Minibinder variants against 1-acyl-sn-glycerol-3-phosphate acyltransferase

The target was 1-acyl-sn-glycerol-3-phosphate acyltransferase from Actinomycetota, an enzyme of phospholipid synthesis. The site was a surface of helices and loops that brought residues near the N-terminus together with stretches much further along the chain.

Target sequence: MSTSIADESVSPEEWTEAVSERRGWKLYQTVRLILRPLRWWARVQSKGLEYLPATGPALIVSNHDSWLDPLAMIEVMMWKKRQLRFLAKHTLWKFRPLAWIMDQAAQIPIRRGEGDTGALDAAAEAAGRGEMIGIFPEGTLSRGTVLRARKGVSRLARACPGVPVVLVAVTGSSDLKRFPKRPQVTVEFFEPAGGQMGTDEDPQEFSQRLLDEIRTKAPRTR

Starting minibinder, 64 residues: EYRLLLKAGDSKVFVSPENKTIMLKRGGKVYFMPLEEFKEIRRKYSKEEAVEIVVRRALERRRQ

Co-folded model of the target and the binder:
């Protein structure tokens, strides 16, 4: 309801100002080049792209079975011309080749600090720019996870009410390490069956039901 | 989609009726609040006061 509470003194130009996803041309081209070997080798496919918002922010919650999972997700997002940014621990920037890749993919470095609110602030700011934020609720990518444990997903959702949570199941990504076998990687998007986070929903229960749904589509491999 | 709803000083408040939320931007910082909660605040307070309440409540939620 854009409603009668609108400030009538706001000019028409200011009314039409909208949040839009910012997409750097340099970033887009650089990420495409970095991903060319993956595109040549892996068969990346997707399902459920209709659940991905065409514009505006989203919290993308995914399983993490291979540290190449974010790359497959970014590849699929580029098919839709959407940026996906993961909040990653700043120590990943210590390794110069990885640091360069992370910067080209516009990933957001965060420091662990007291209270862990820096990640929530960064996520809200990114959502305010219309960006999609990726989260792995199961744990760290070699200390790369933004938030620990399942509570991190719910804290992000609570910090960004109204930003839709979209679930992703990535399968087949562990086969990327089985050269020369060509992996079949599927990135499947879907909505939480129990809906978005409820006003009074227990954070741990919310995170667990999301993870359970994801793992139904992407069972843990051994 | 977010559309500008109001301005109060350095703060801009955007609304997304489809997402039932508002987004407040101030000095590079961003704060979200459910639309119905914002409407309740706005019935009781001026836009300048409401903006401060939005920021305060959003920060309280982040600290939980």
């Amino acid at each position: 309801m854009s409603t009668s509470i609108a400030d009538e003194s706001v000019s028409p130009e200011e009314w039409t100002e909208a949040v839009s996803e910012r997409r750097g041309w340099k970033l887009y081209q650089t990420v495409r080049l970095i991903l060319r070997p993956l595109r040549w080798w892996a068969r990346v496919q997707s399902k459920g792209l209709e659940y991905l918002p065409a514009t505006g922010p989203a919290l993308i919650v995914s399983n993490h079975d291979s540290w190449l999972d974010p790359l497959a997700m970014i590849e699929v997002m580029m098919w839709k011309k959407r940026q996906l940014r993961f909040l990653a621990k700043h120590t990943l920037w210590k390794f110069r080749p990885l640091a360069w890749i992370m910067d080209q993919a516009a990933q957001i470095p965060i420091r662990r600090g007291e209270g862990d609110t820096g990640a929530l602030d960064a996520a809200a700011e990114a959502a305010g720019r219309g960006e999609m934020i990726g989260i792995f609720p199961e744990g760290t990518l070699s200390r790369g996870t933004v938030l620990r444990a399942r509570k991190g997903v719910s804290r992000l959702a609570r910090a960004c009410p109204g930003v839709p949570v979209v679930l992703v199941a990535v399968t087949g990504s562990s086969d990327l390490k089985r050269f020369p076998k060509r992996p079949q990687v599927t990135v499947e998007f879907f909505e939480p069956a129990g809906g978005q986070m409820g006003t009074d929903e227990d954070p741990q229960e919310f995170s667990q039901r999301l993870l359970d749904e994801i793992r139904t589509k992407a069972p843990r491999t051994r | 989609e977010y559309r500008l709803l109001l301005k109060a000083g350095d703060s801009k408040v955007f609304v997304s009726p489809e997402n039932k939320t508002i987004m407040l931007k101030r000095g590079g910082k961003v704060y979200f609040m459910p639309l119905e909660e914002f409407k309740e605040i706005r019935r009781k307070y001026s836009k300048e006061e409401a903006v401060e309440i939005v920021v305060r409540r959003a920060l309280e939620r982040r600290r939980q």

All structures and binding outcomes here were computed, and none was measured in an experiment. Each variant was made from the template, meaning the best design up to that point, and compared with it. An edit was carried forward only if it improved predicted binding.

The first variant carried L6I in strand 1 of the binder, where the leucine had only grazed target D7. Engineered into the template, the edit loosened predicted binding. The variant could not be placed reliably on the target. Isoleucine branches closer to the backbone and may have disturbed local packing, but so faint a contact did not explain the result.

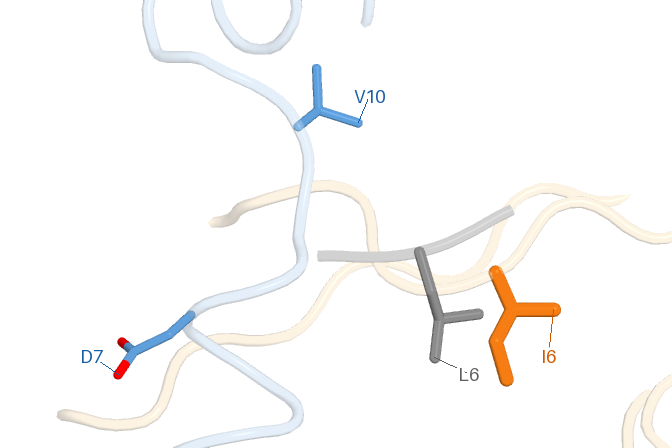
L6I near target D7 and V10, with the old side chain in gray, the new one in orange and target residues in blue. Only one of the repeated predictions is pictured each time, with dashes for its possible hydrogen bonds; the discussion ignores those that don't recur across predictions.

K7Y replaced the neighbouring lysine, which had formed a salt bridge with target E14. Modelled binding deteriorated after this edit. No dependable bound arrangement emerged, possibly because a neutral tyrosine could not supply the charge pairing that had helped position this template.

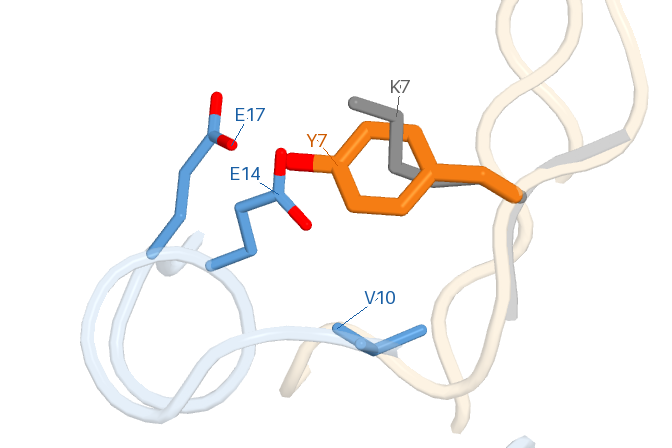
K7Y, overlaid on the template's pose, with target V10, E14 and E17.

E1Q changed the binder's first residue, a loop glutamate with no lasting contact with the target. The edit was predicted to leave the binder holding the target far more tightly, and this variant became the template. Binder Q1 made a hydrogen bond to target T55. That bond may have helped, as may the removal of a negative charge near a site with several acidic residues.

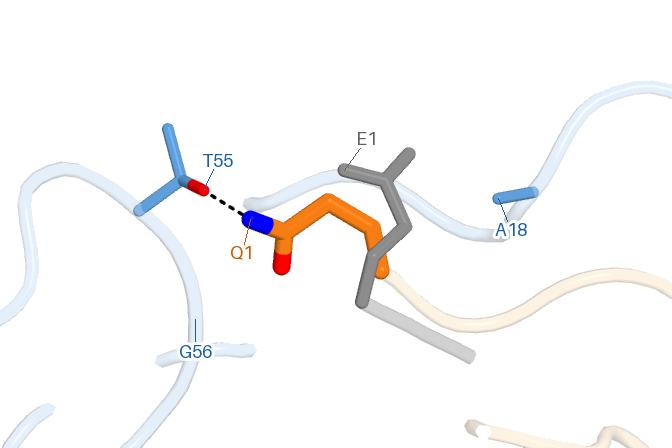
E1Q with target A18, T55 and G56.

L4R put a charged side chain in place of a strand 1 leucine that lay lightly against target E14 and W15. Following the edit, computed binding was greatly reduced. The complex was too uncertain for new contacts to be read. The position probably preferred a nonpolar side chain, despite the nearby target glutamate.

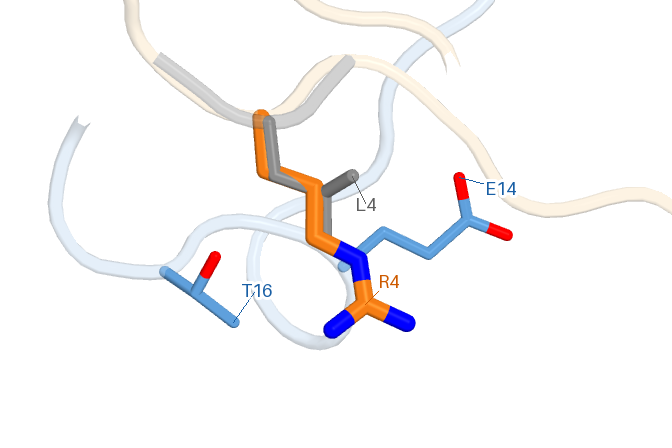
L4R, overlaid on the template's pose, with target E14 and T16.

P34L altered strand 4, where the binder's proline had rested against target P161. Built into the template, it tightened predicted binding and was carried forward. The leucine kept the same partner, while binder N19 lost its contact with target G162. Leucine may have fitted the target's proline ring better, or suited the strand by restoring a backbone NH.

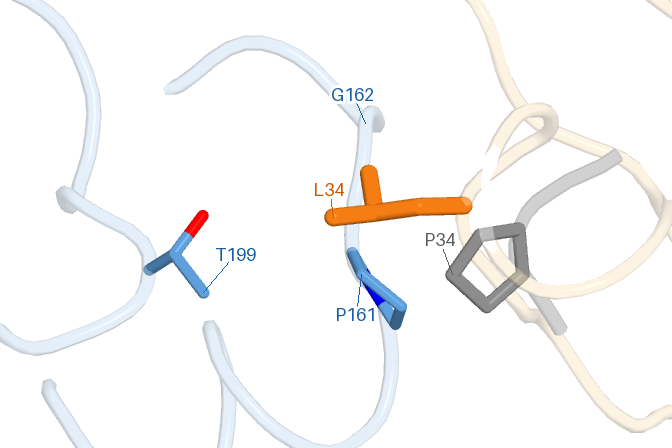
P34L with target P161, G162 and T199.

R62Q replaced an arginine in helix 2 that had lain against target L120, formed a salt bridge with target D121 and hydrogen bonded through its backbone to target R155. Predicted binding deteriorated sharply. The glutamine only brushed those residues and target A159, and a salt bridge between binder K29 and target E125 also disappeared. Losing the positive charge opposite the aspartate was the likely cause.

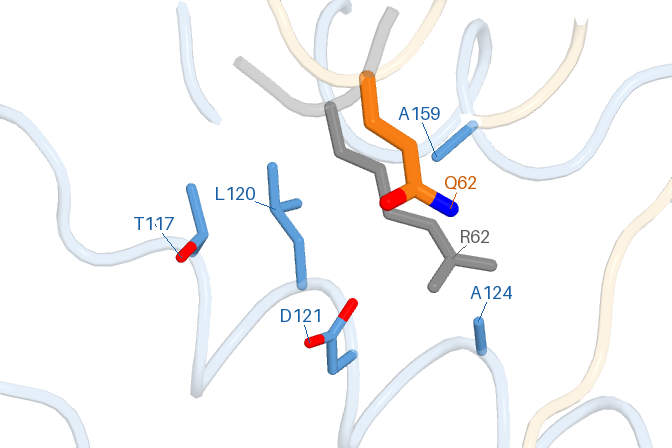
R62Q with target L120, D121 and A159.

K25Y changed a strand 3 lysine that had sat against target G128 and hydrogen bonded to its backbone. The edit left a binder expected to hold the target far less tightly. The tyrosine kept both interactions and added a hydrogen bond to the backbone of target A18, but binder V30 came away from target A124, and binder R62 from target L120. Accommodating the bulky ring may have shifted the binder off that target helix.

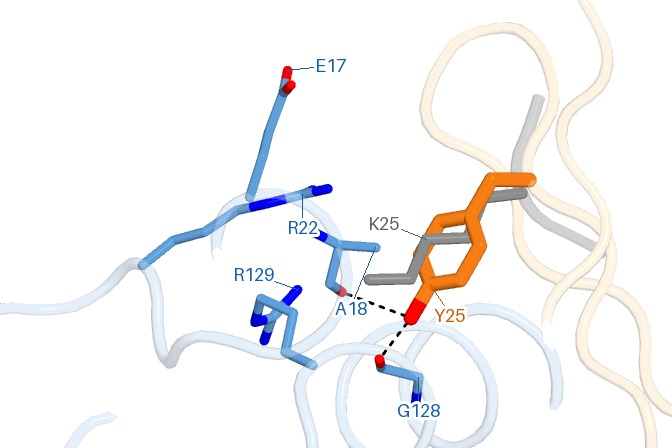
K25Y with target A18, G128 and R129.

Y2V shortened a loop residue whose tyrosine had contacted target V19 and P57. Following the edit, modelled binding was essentially unaltered, so the template kept its tyrosine. Valine still reached target V19 but not P57, and binder M23 lost touch with target G128. A smaller nonpolar contact was apparently enough here.

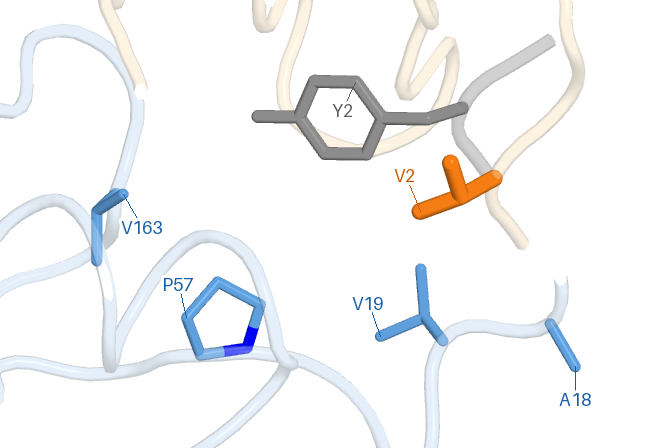
Y2V with target V19 and P57.

Y2Q exchanged the same tyrosine, with its contacts to target V19 and P57, for a polar amide. Introduced into the template, it greatly loosened predicted binding. The glutamine hydrogen bonded to the backbone of target G128 instead, and binder Q64 gained a hydrogen bond to target R158. However, binder T21, K29 and R62 lost their contacts with target G162, E125 and L120, respectively. The new hydrogen bonds seemed a poor trade for nonpolar contact at this position.

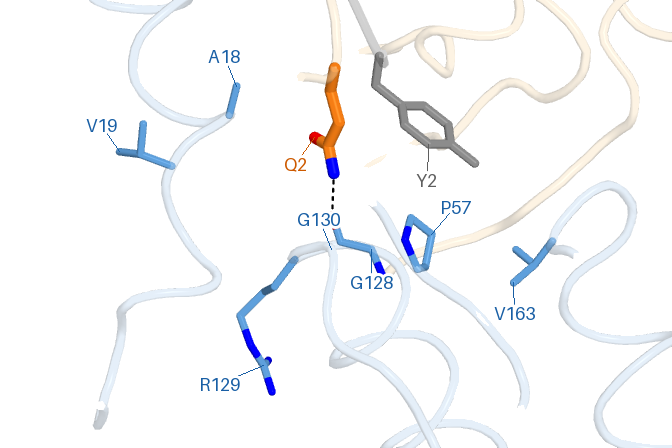
Y2Q with target V19, P57 and G128.

R3F replaced a strand 1 arginine that had only just reached target W15. Computed binding remained comparable, and the edit was not kept. The phenylalanine settled against target P12 and W15, which suggested that extra nonpolar contact in this spot brought little net benefit.

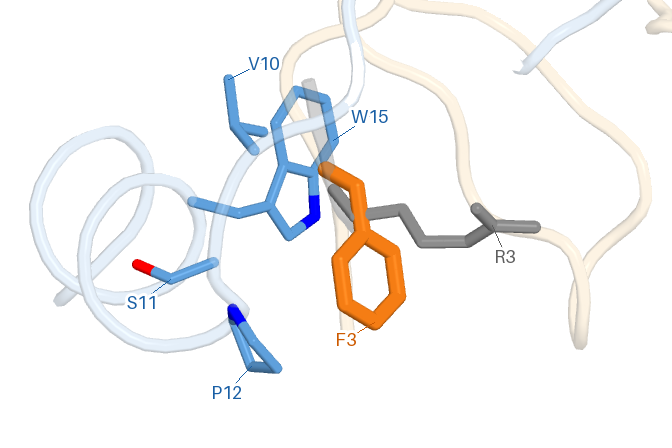
R3F with target P12 and W15.

F32N changed a strand 4 phenylalanine that had nestled among target A124, A127, C160, P161 and V163. The edit was predicted to leave the binder far more weakly attached. Asparagine made a hydrogen bond to the backbone of target A159. Binder M23 and V30 moved against target R129, and binder R62 against target D121, while binder T21 lost its hydrogen bond to target P161 and binder K25 let go of target G128. A small polar group probably could not fill the hydrophobic patch that the ring had covered.

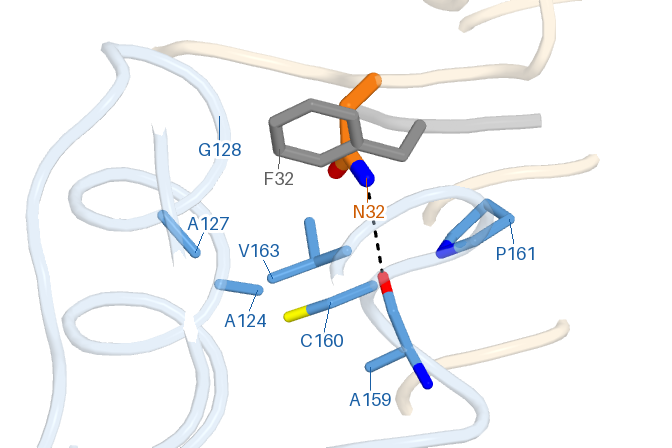
F32N with target A124, A127, A159, C160, P161 and V163.

T21N altered a strand 3 threonine that had hydrogen bonded to the backbone of target P161 and leaned on target G162. Following the edit, predicted binding was enhanced, and the variant became the template. Asparagine made the same contacts, so these alone did not explain the gain. Its amide may have met the target backbone at a better distance or angle.

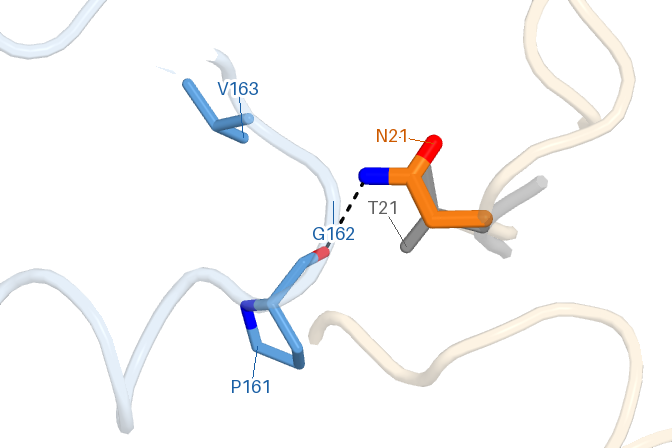
T21N with target P161, G162 and V163.

L4V returned to the strand 1 leucine, which in this template made only a glancing contact with target V10. Engineered into the template, the edit preserved modelled binding and was not carried forward. Valine fitted against target V10 and W15. Taken with L4R, this suggested that nonpolar character mattered more here than exact shape.

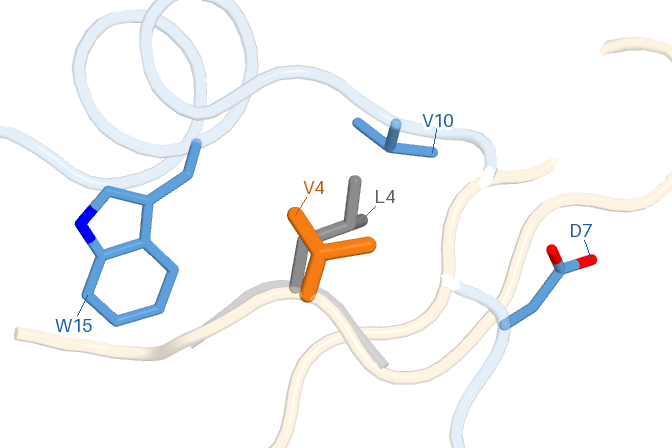
L4V with target D7, V10 and W15.

F32L put a smaller hydrophobic side chain in place of the ring that contacted target A124, A127, C160, P161 and V163. Computed binding deteriorated greatly. Leucine kept target C160 and P161 and picked up G128, but no longer reached the rest. Binder K25 lost its hold on target G128, and binder V30 on target A124. Together with F32N, this implied that the patch needed the breadth of the ring as well as its hydrophobicity.

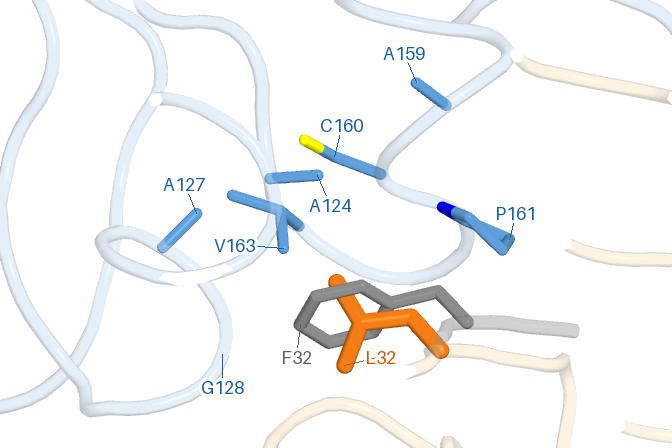
F32L with target A124, A127, G128, C160, P161 and V163.

R62K placed a lysine where the helix 2 arginine had engaged target L120, D121 and R155. The edit left a binder predicted to hold the target about as tightly, and the template kept its arginine. Lysine retained the salt bridge to target D121 and the backbone hydrogen bond to target R155, but not the contact with target L120. Binder K29 switched its salt bridge from target E125 to D121. Set beside R62Q, this pointed to positive charge as the main requirement.

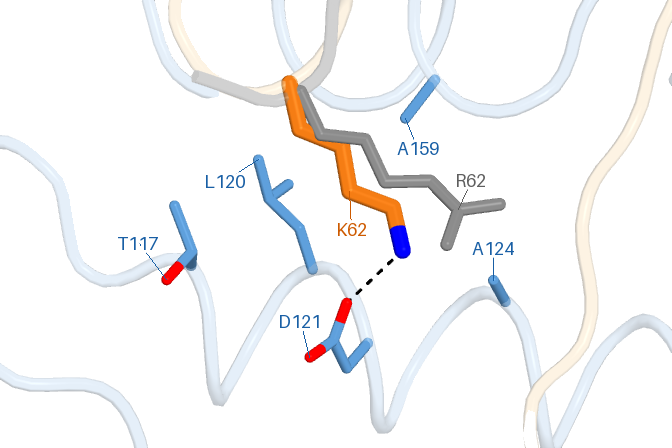
R62K with target L120, D121 and A124.

The best design overall was E1Q+P34L+T21N. It was predicted to bind far better than the starting design, and its interface was modelled with confidence.

Final sequence: QYRLLLKAGDSKVFVSPENKNIMLKRGGKVYFMLLEEFKEIRRKYSKEEAVEIVVRRALERRRQ

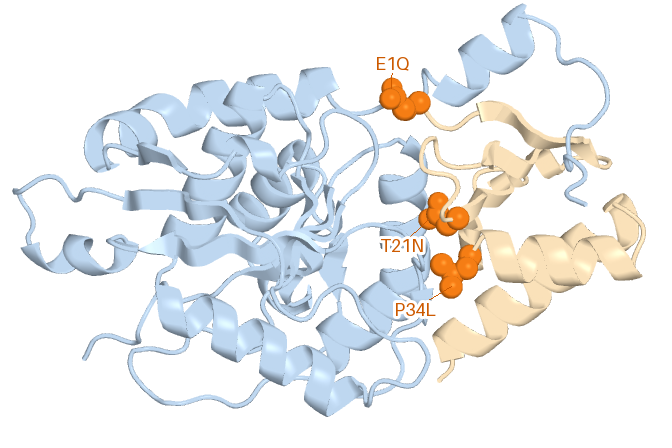
The whole final complex, with the target in pale blue, the binder in pale orange and the side chains changed by E1Q+P34L+T21N as orange spheres.

The predictions favored a binder centred on F32, its aromatic ring spanning target A124, A127, C160, P161 and V163, together with a positive side chain, arginine or lysine, at binder position 62 opposite target D121. Around these, they preferred lysine to tyrosine at binder position 25 against target G128, asparagine to threonine at 21 for the backbone of target P161, and leucine to proline at 34. Binder M23, V30 and K29 completed the contact with the target helix running from A124 to G128, while binder K12 and F14 met target E17 and A18, although none of these positions was varied.

Near the binder's N-terminus, the predictions favored tyrosine or valine at position 2, leucine or valine at 4, and glutamine over glutamate at 1, even though the hydrogen bond to target T55 did not persist in the final complex. Binder position 3 accepted arginine or phenylalanine. The changes to avoid in the binder, as modelled, were shrinking F32, neutralising position 62, placing tyrosine at 25, and putting a polar amide at 2 or a positive charge at 4, with smaller penalties for L6I and K7Y. New hydrogen bonds did not rescue predicted binding when they came at the expense of contacts elsewhere in the interface.